# Reviewing replacements in a minibinder against NicP

The target is the porin-like protein NicP from Pseudomonadaceae.

Target sequence: MQIQKFGRAGECTWQARYSYDFAKVGVPALTAGLVYLRGDNIDTVGANGRENGSGRSEWERDFIVGYVVPDGPLKNLGFMWKNAAWRNDIPGQRDQDENRLILSYSIPLL

Starting minibinder: SLYLHIQIVILFPPHGIVIIIQLIIIITDENGKYILVGVIAARIDPNGNLKIKTAYATRYDDDEEDAEEEAEELAEELAEELLEELDQ

Folding the sequences together gives this model.
Amino acid sequence: MQIQKFGRAGECTWQARYSYDFAKVGVPALTAGLVYLRGDNIDTVGANGRENGSGRSEWERDFIVGYVVPDGPLKNLGFMWKNAAWRNDIPGQRDQDENRLILSYSIPLL
Amino acid sequence: SLYLHIQIVILFPPHGIVIIIQLIIIITDENGKYILVGVIAARIDPNGNLKIKTAYATRYDDDEEDAEEEAEELAEELAEELLEELDQ
């Protein structure tokens, strides 16, 4: 869940996750993942602190691609692209998209 | 064991590119279970000021996937905090 935490008042959330390691088809060190989250039964609260709506929903689709250099002078250098789309019908909220490009390197020290 | 992960996170929000540098420290026991996950996240604002946030977690009953997942969750949380400081 890249954009949203799916922890709103009254929210009932489910998610589906799938990942694939391309080593299984001869492309080692490449992975792809897809996450879908859907939350329903979102209660909205008015200015008086009382519930003013119910049954609102949100969903998010996260797409993750990762590659870690397996050999050579750049061994263990990692690349990750994360793309998310968040959509909702919650009052006062706008739909959002986000991209993240992540470079990482792991160093064992002890 | 002691591991240091250096991450550069580039975010593409609608109004520009934000770069966050993260240092992640993972300490594991002899069985590979993590003892500590610590994150230091930093960015430089448009005025040249350094903004830093830190977080850590200690767990002994998690497996190796939980250590990396915990580190990612902490790193995402700190990145969000740094981005909130940019909001008007």

All structures here are computed, and every effect on binding is a prediction that no experiment has checked.

## P14N

The P14N mutant ranks worse than the starting design, which remains the running best. Binder Pro14 sits in a loop and has no lasting contact with the target, and with asparagine there the binder cannot be placed reliably. Losing the rigid proline ring may loosen the loop, but the contacts offer no explanation.

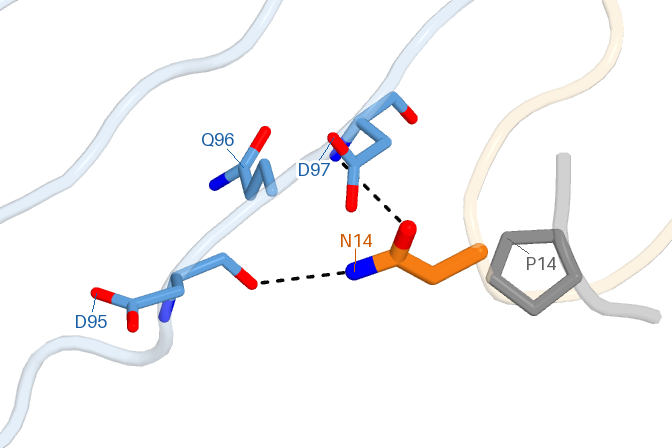
P14N is shown near target Asp95, Gln96 and Asp97, with the old side chain in gray, the new one in orange and target residues in blue. In every panel, a dashed line is a polar contact in that particular model; the text counts only contacts that most of the models share.

## L4K and E76D

Together, L4K and E76D are predicted to be damaging. Leu4, in the binder's first strand, pairs its backbone with target Ile107 and rests against target Leu109, while Glu76 in the binder's helix forms a salt bridge with target Lys82. The mutant has no dependable binding geometry. Lysine brings charge to a nonpolar contact and aspartate shortens the acid's reach, so either could be responsible.

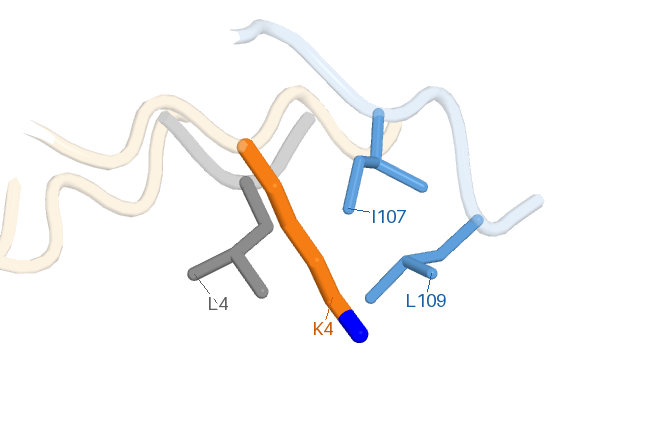
L4K is overlaid on the earlier design's pose beside target Ile107 and Leu109.

## Q7W and I8V

Combining Q7W with I8V gives a mutant that ranks worse. In the binder's first strand, Gln7 lies against target Ile102 and Ser104, and Ile8 shares backbone hydrogen bonding with target Leu103. How the mutant docks is uncertain. Tryptophan may be too bulky, or valine may leave a gap, and the two effects cannot be separated.

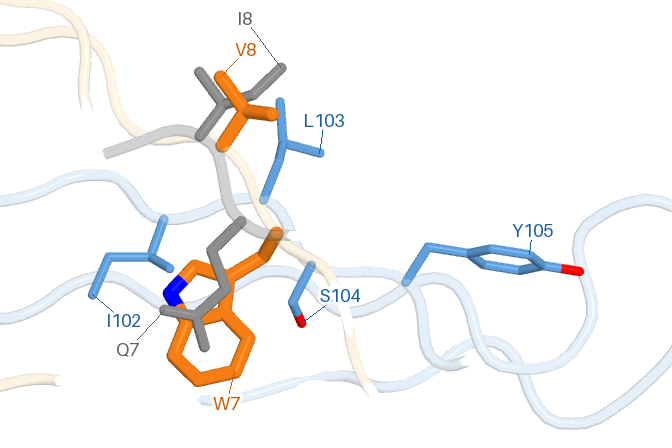
Q7W and I8V are superimposed on the earlier pose, alongside target Ile102, Leu103, Ser104 and Tyr105.

## L4I

On its own, L4I is predicted to be damaging. Binder Leu4 pairs with target Ile107 and touches Leu109, whereas the isoleucine mutant finds no convincing placement. Both side chains are nonpolar and of similar size, which suggests that shape matters here: isoleucine branches closer to the backbone.

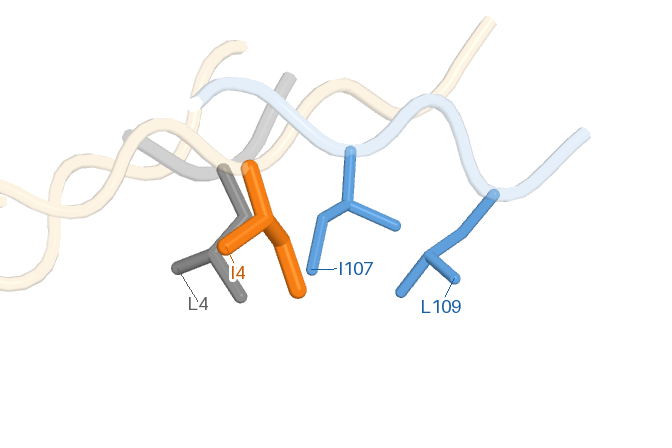
L4I appears next to target Ile107 and Leu109.

## L36P

With L36P, the design ranks worse. Leu36 belongs to the binder's third strand and makes no persistent target contact, yet the mutant's position on the target is unresolved. Proline lacks the amide hydrogen used in strand pairing, so the harm probably comes through the binder's own fold.

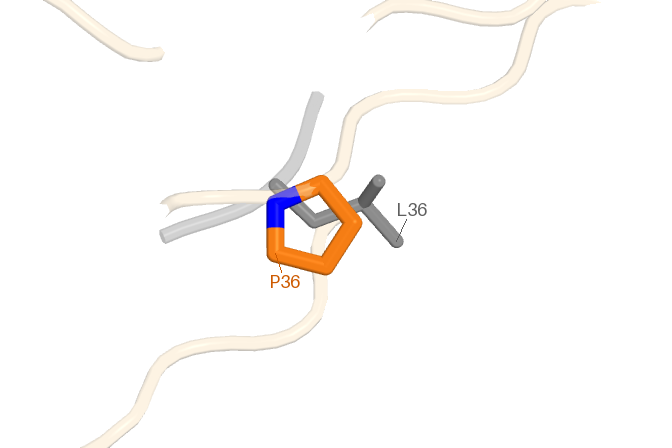
L36P is shown with no target residue close enough to draw.

## L11S

L11S is predicted to be advantageous, and this mutant becomes the running best. Leu11, in the binder's first strand, leans on target Arg100; serine instead makes a hydrogen bond to target Glu98. A small hydroxyl group plausibly suits this charged patch better than a bulky hydrocarbon does.

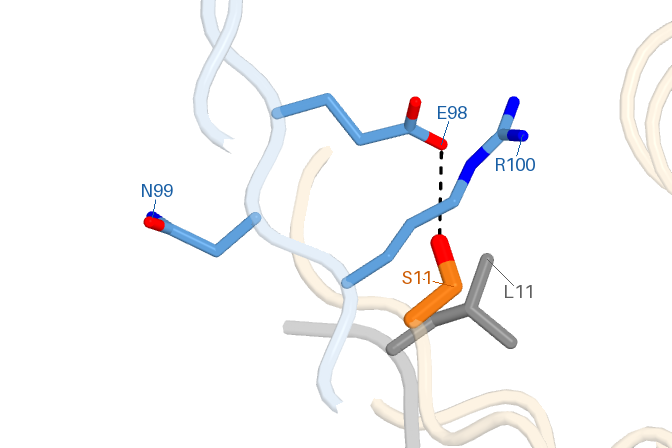
L11S is seen with target Glu98, Asn99 and Arg100.

## A55K

Added to the Ser11 design, A55K ranks far worse. Ala55, in the binder's fourth strand, has no stable contact with NicP, and the mutant yields no trustworthy complex. The contacts do not account for this, though a long, charged side chain might disturb the binder's internal packing.

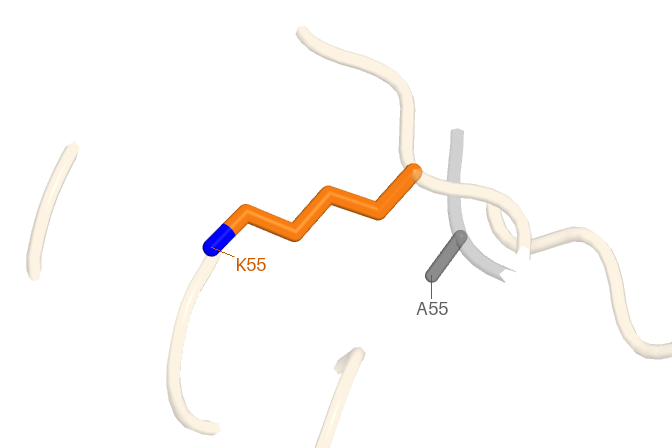
A55K is laid over the earlier design's pose, with no target residue within drawing range.

## P13A and L83R

The pair P13A and L83R is predicted to be severely damaging. Pro13, in a binder loop, only grazes target Asp97, Glu98 and Asn99, and Leu83, in the binder's helix, brushes target Glu98 and Arg100. No reliable arrangement emerges for the mutant. Alanine could relax the loop, or the new arginine could be repelled by target Arg100, but neither replacement is tested alone.

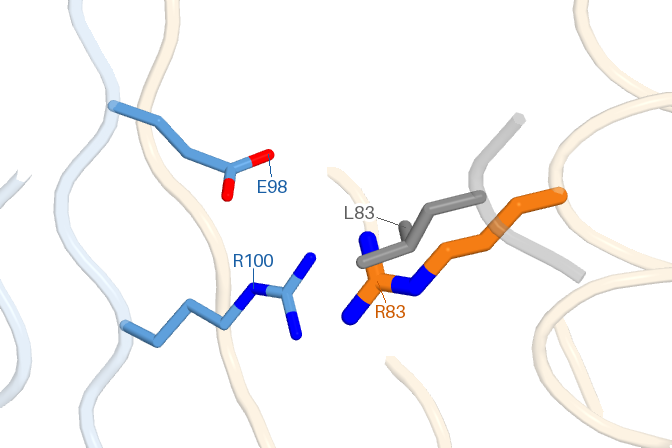
L83R is shown near target Glu98 and Arg100.

## E76W

The E76W mutant ranks far worse than the running best. Tryptophan cannot make the salt bridge that joins binder Glu76 to target Lys82, and the binder's placement becomes uncertain. Lost charge pairing is one possible cause, and crowding by the large ring is another.

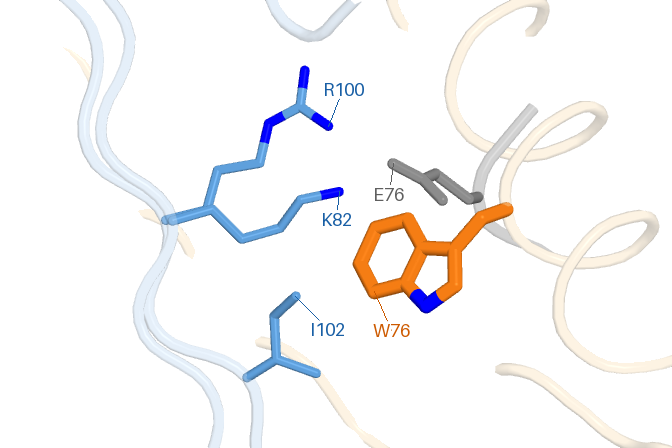
E76W is overlaid on the earlier pose with target Lys82, Arg100 and Ile102.

## Q7R

Q7R is predicted to be strongly damaging. Binder Gln7 sits against target Ser104 in the running best, while the arginine mutant has no well-defined bound position. Tryptophan here also belongs to a mutant that ranks worse, so the site may have little room for anything larger than glutamine.

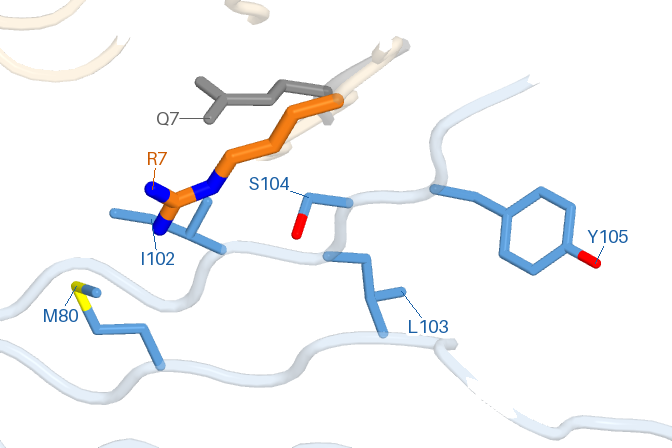
Q7R is superimposed on the earlier pose, with target Met80 and Ile102 through Tyr105.

## P14N and I26L

Made together, P14N and I26L rank better and join L11S in the running best. Binder Asn14 now lightly touches target Asp97, and its neighbor His15 settles against the same residue. Position 26, in the binder's second strand, has no regular target contact before or after. Binder Ser11 loses its hydrogen bond to target Glu98, and binder Leu2 and Val9 lose contact with target Leu110 and Arg100, respectively.

P14N alone ranks worse in the starting design. The improvement here may therefore come from Leu26, or from asparagine acting differently alongside Ser11 or Leu26.

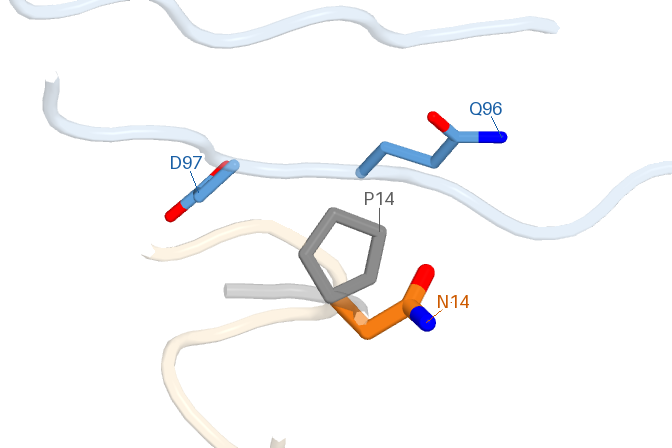
P14N appears beside target Gln96 and Asp97.

## I17G

The replacement I17G is predicted to be advantageous and is carried forward. Neither isoleucine nor glycine at this binder loop position holds a target contact, but other residues adjust. New hydrogen bonds link binder Gln7 to target Ser104, the backbone of binder Phe12 to target Asn99, and binder Asn14 to target Asn83. The packing of Gln7 against Ser104 and of His15 against Asp97 is lost. Glycine permits backbone angles that isoleucine resists, which may let the loop present its polar groups more favorably.

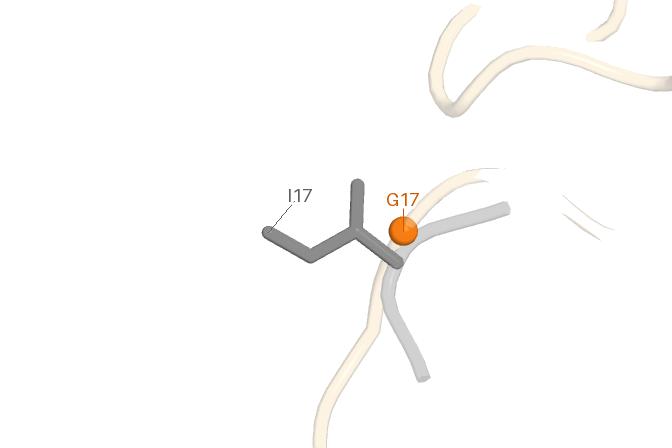
I17G is shown without target residues, as none lies near enough.

## L2I and I10V

L2I with I10V is predicted to be tolerated, ranking about level with the running best, which stays unchanged. In the binder's N-terminal loop, Ile2 keeps leucine's backbone pairing and packing with target Leu109. In its first strand, Val10 keeps the backbone bond to target Leu101, although binder Gln7 loses its hydrogen bond to target Ser104. These conservative replacements probably matter little because the strand pairing survives.

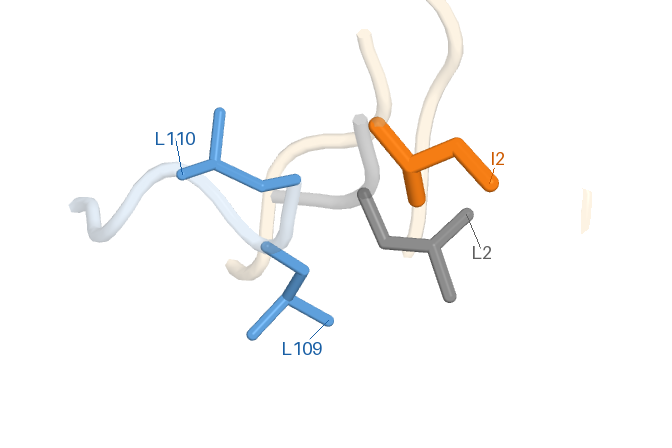
L2I is seen with target Leu109 and Leu110.

## I10Y and P13Y

The mutant carrying I10Y and P13Y ranks far worse. Binder Tyr10 still pairs with target Leu101, and binder Tyr13 turns proline's glancing contact into packing and a hydrogen bond with target Glu98. Binder Asn14 gains contact with target Gln96 and backbone pairing with target Asp97, and binder Gln7 again rests on target Ser104.

However, the hydrogen bonds that arrived with I17G all disappear. One or both rings may push the interface into a poorer arrangement, despite the new contacts.

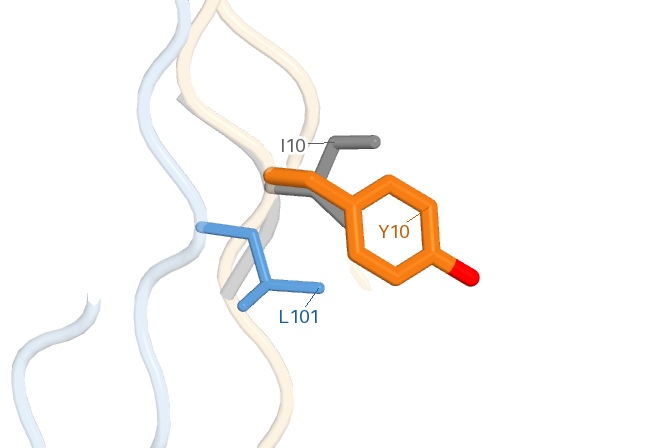
I10Y is shown beside target Leu101.

## L4N

L4N is predicted to be damaging. Binder Asn4 retains both the backbone bond to target Ile107 and the contact with target Leu109, so the contact pattern does not explain the decline. A polar amide is probably a poorer partner for Leu109. Taken with the lysine and isoleucine mutants, this suggests that both the shape and the nonpolar surface of leucine count.

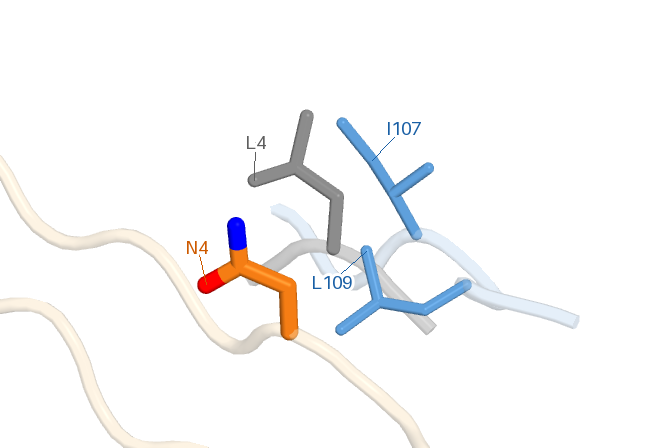
L4N appears with target Ile107 and Leu109.

## N14P and Q22K

N14P combined with Q22K ranks worse. In the running best, binder Asn14 hydrogen-bonds to target Asn83, Asp97 and Asn99. Proline keeps only the packing against Asp97, and binder Phe12 loses a backbone hydrogen bond to target Asn99. Position 22, in the binder's second strand, makes no sustained target contact with either side chain. The lost polar network is a plausible cause, although Lys22 could also affect the fold.

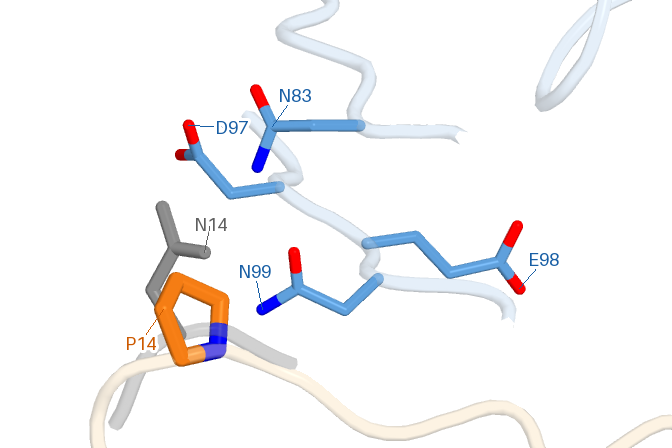
N14P is shown among target Asn83, Asp97, Glu98 and Asn99.

## The design with L11S, P14N, I17G and I26L

The best design overall carries these four replacements. It ranks far better than the start, and its interface is predicted with confidence.

Final sequence: SLYLHIQIVISFPNHGGVIIIQLIILITDENGKYILVGVIAARIDPNGNLKIKTAYATRYDDDEEDAEEEAEELAEELAEELLEELDQ

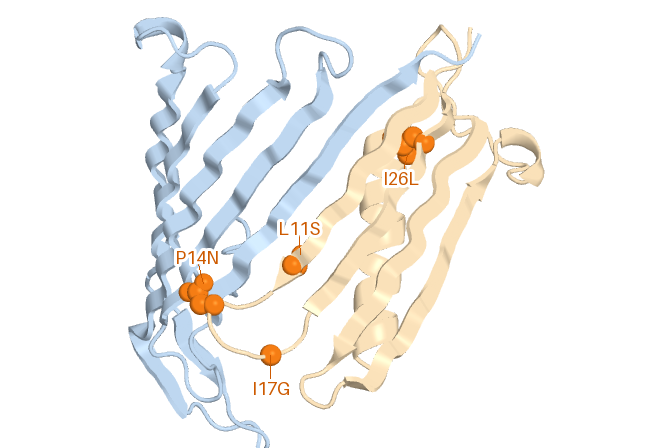
The whole final complex shows the target in pale blue and the binder in pale orange, with side chains that differ from the start as orange spheres.

## What NicP wants from a binder

The predictions favor a binder that extends the target's sheet. Binder positions 2, 4, 6, 8, 10 and 12 pair through their backbones with target Leu109, Ile107, Tyr105, Leu103, Leu101 and Asn99, respectively. Nonpolar side chains suit this row, with leucine preferred at 4 and Phe12 lying against target Asn99 and Leu101. Similar aliphatic residues are tolerated at 2 and 10.

Between these positions, binder Tyr3 covers target Pro108, and binder Val9 meets target Arg100 and Ile102. Moderately sized polar side chains, binder His5 and Gln7, hydrogen-bond to target Ser106 and Ser104.

At the polar end of the site, the favored binder has serine at 11, proline at 13, asparagine at 14 and glycine at 17. Asn14 supplies hydrogen bonds but is favored only in designs that also carry Ser11 and Leu26. Ser11 does not keep its initial bond to target Glu98, so its value may lie in being small and polar. Binder Glu76 is worth keeping, although its salt bridge to target Lys82 is not among the final contacts.

The predictions argue against large side chains at binder position 7, tyrosines at both 10 and 13, and alanine at 13 combined with arginine at 83. They also disfavor proline at 36 and lysine at 55, in strands that probably support the interface from within the binder.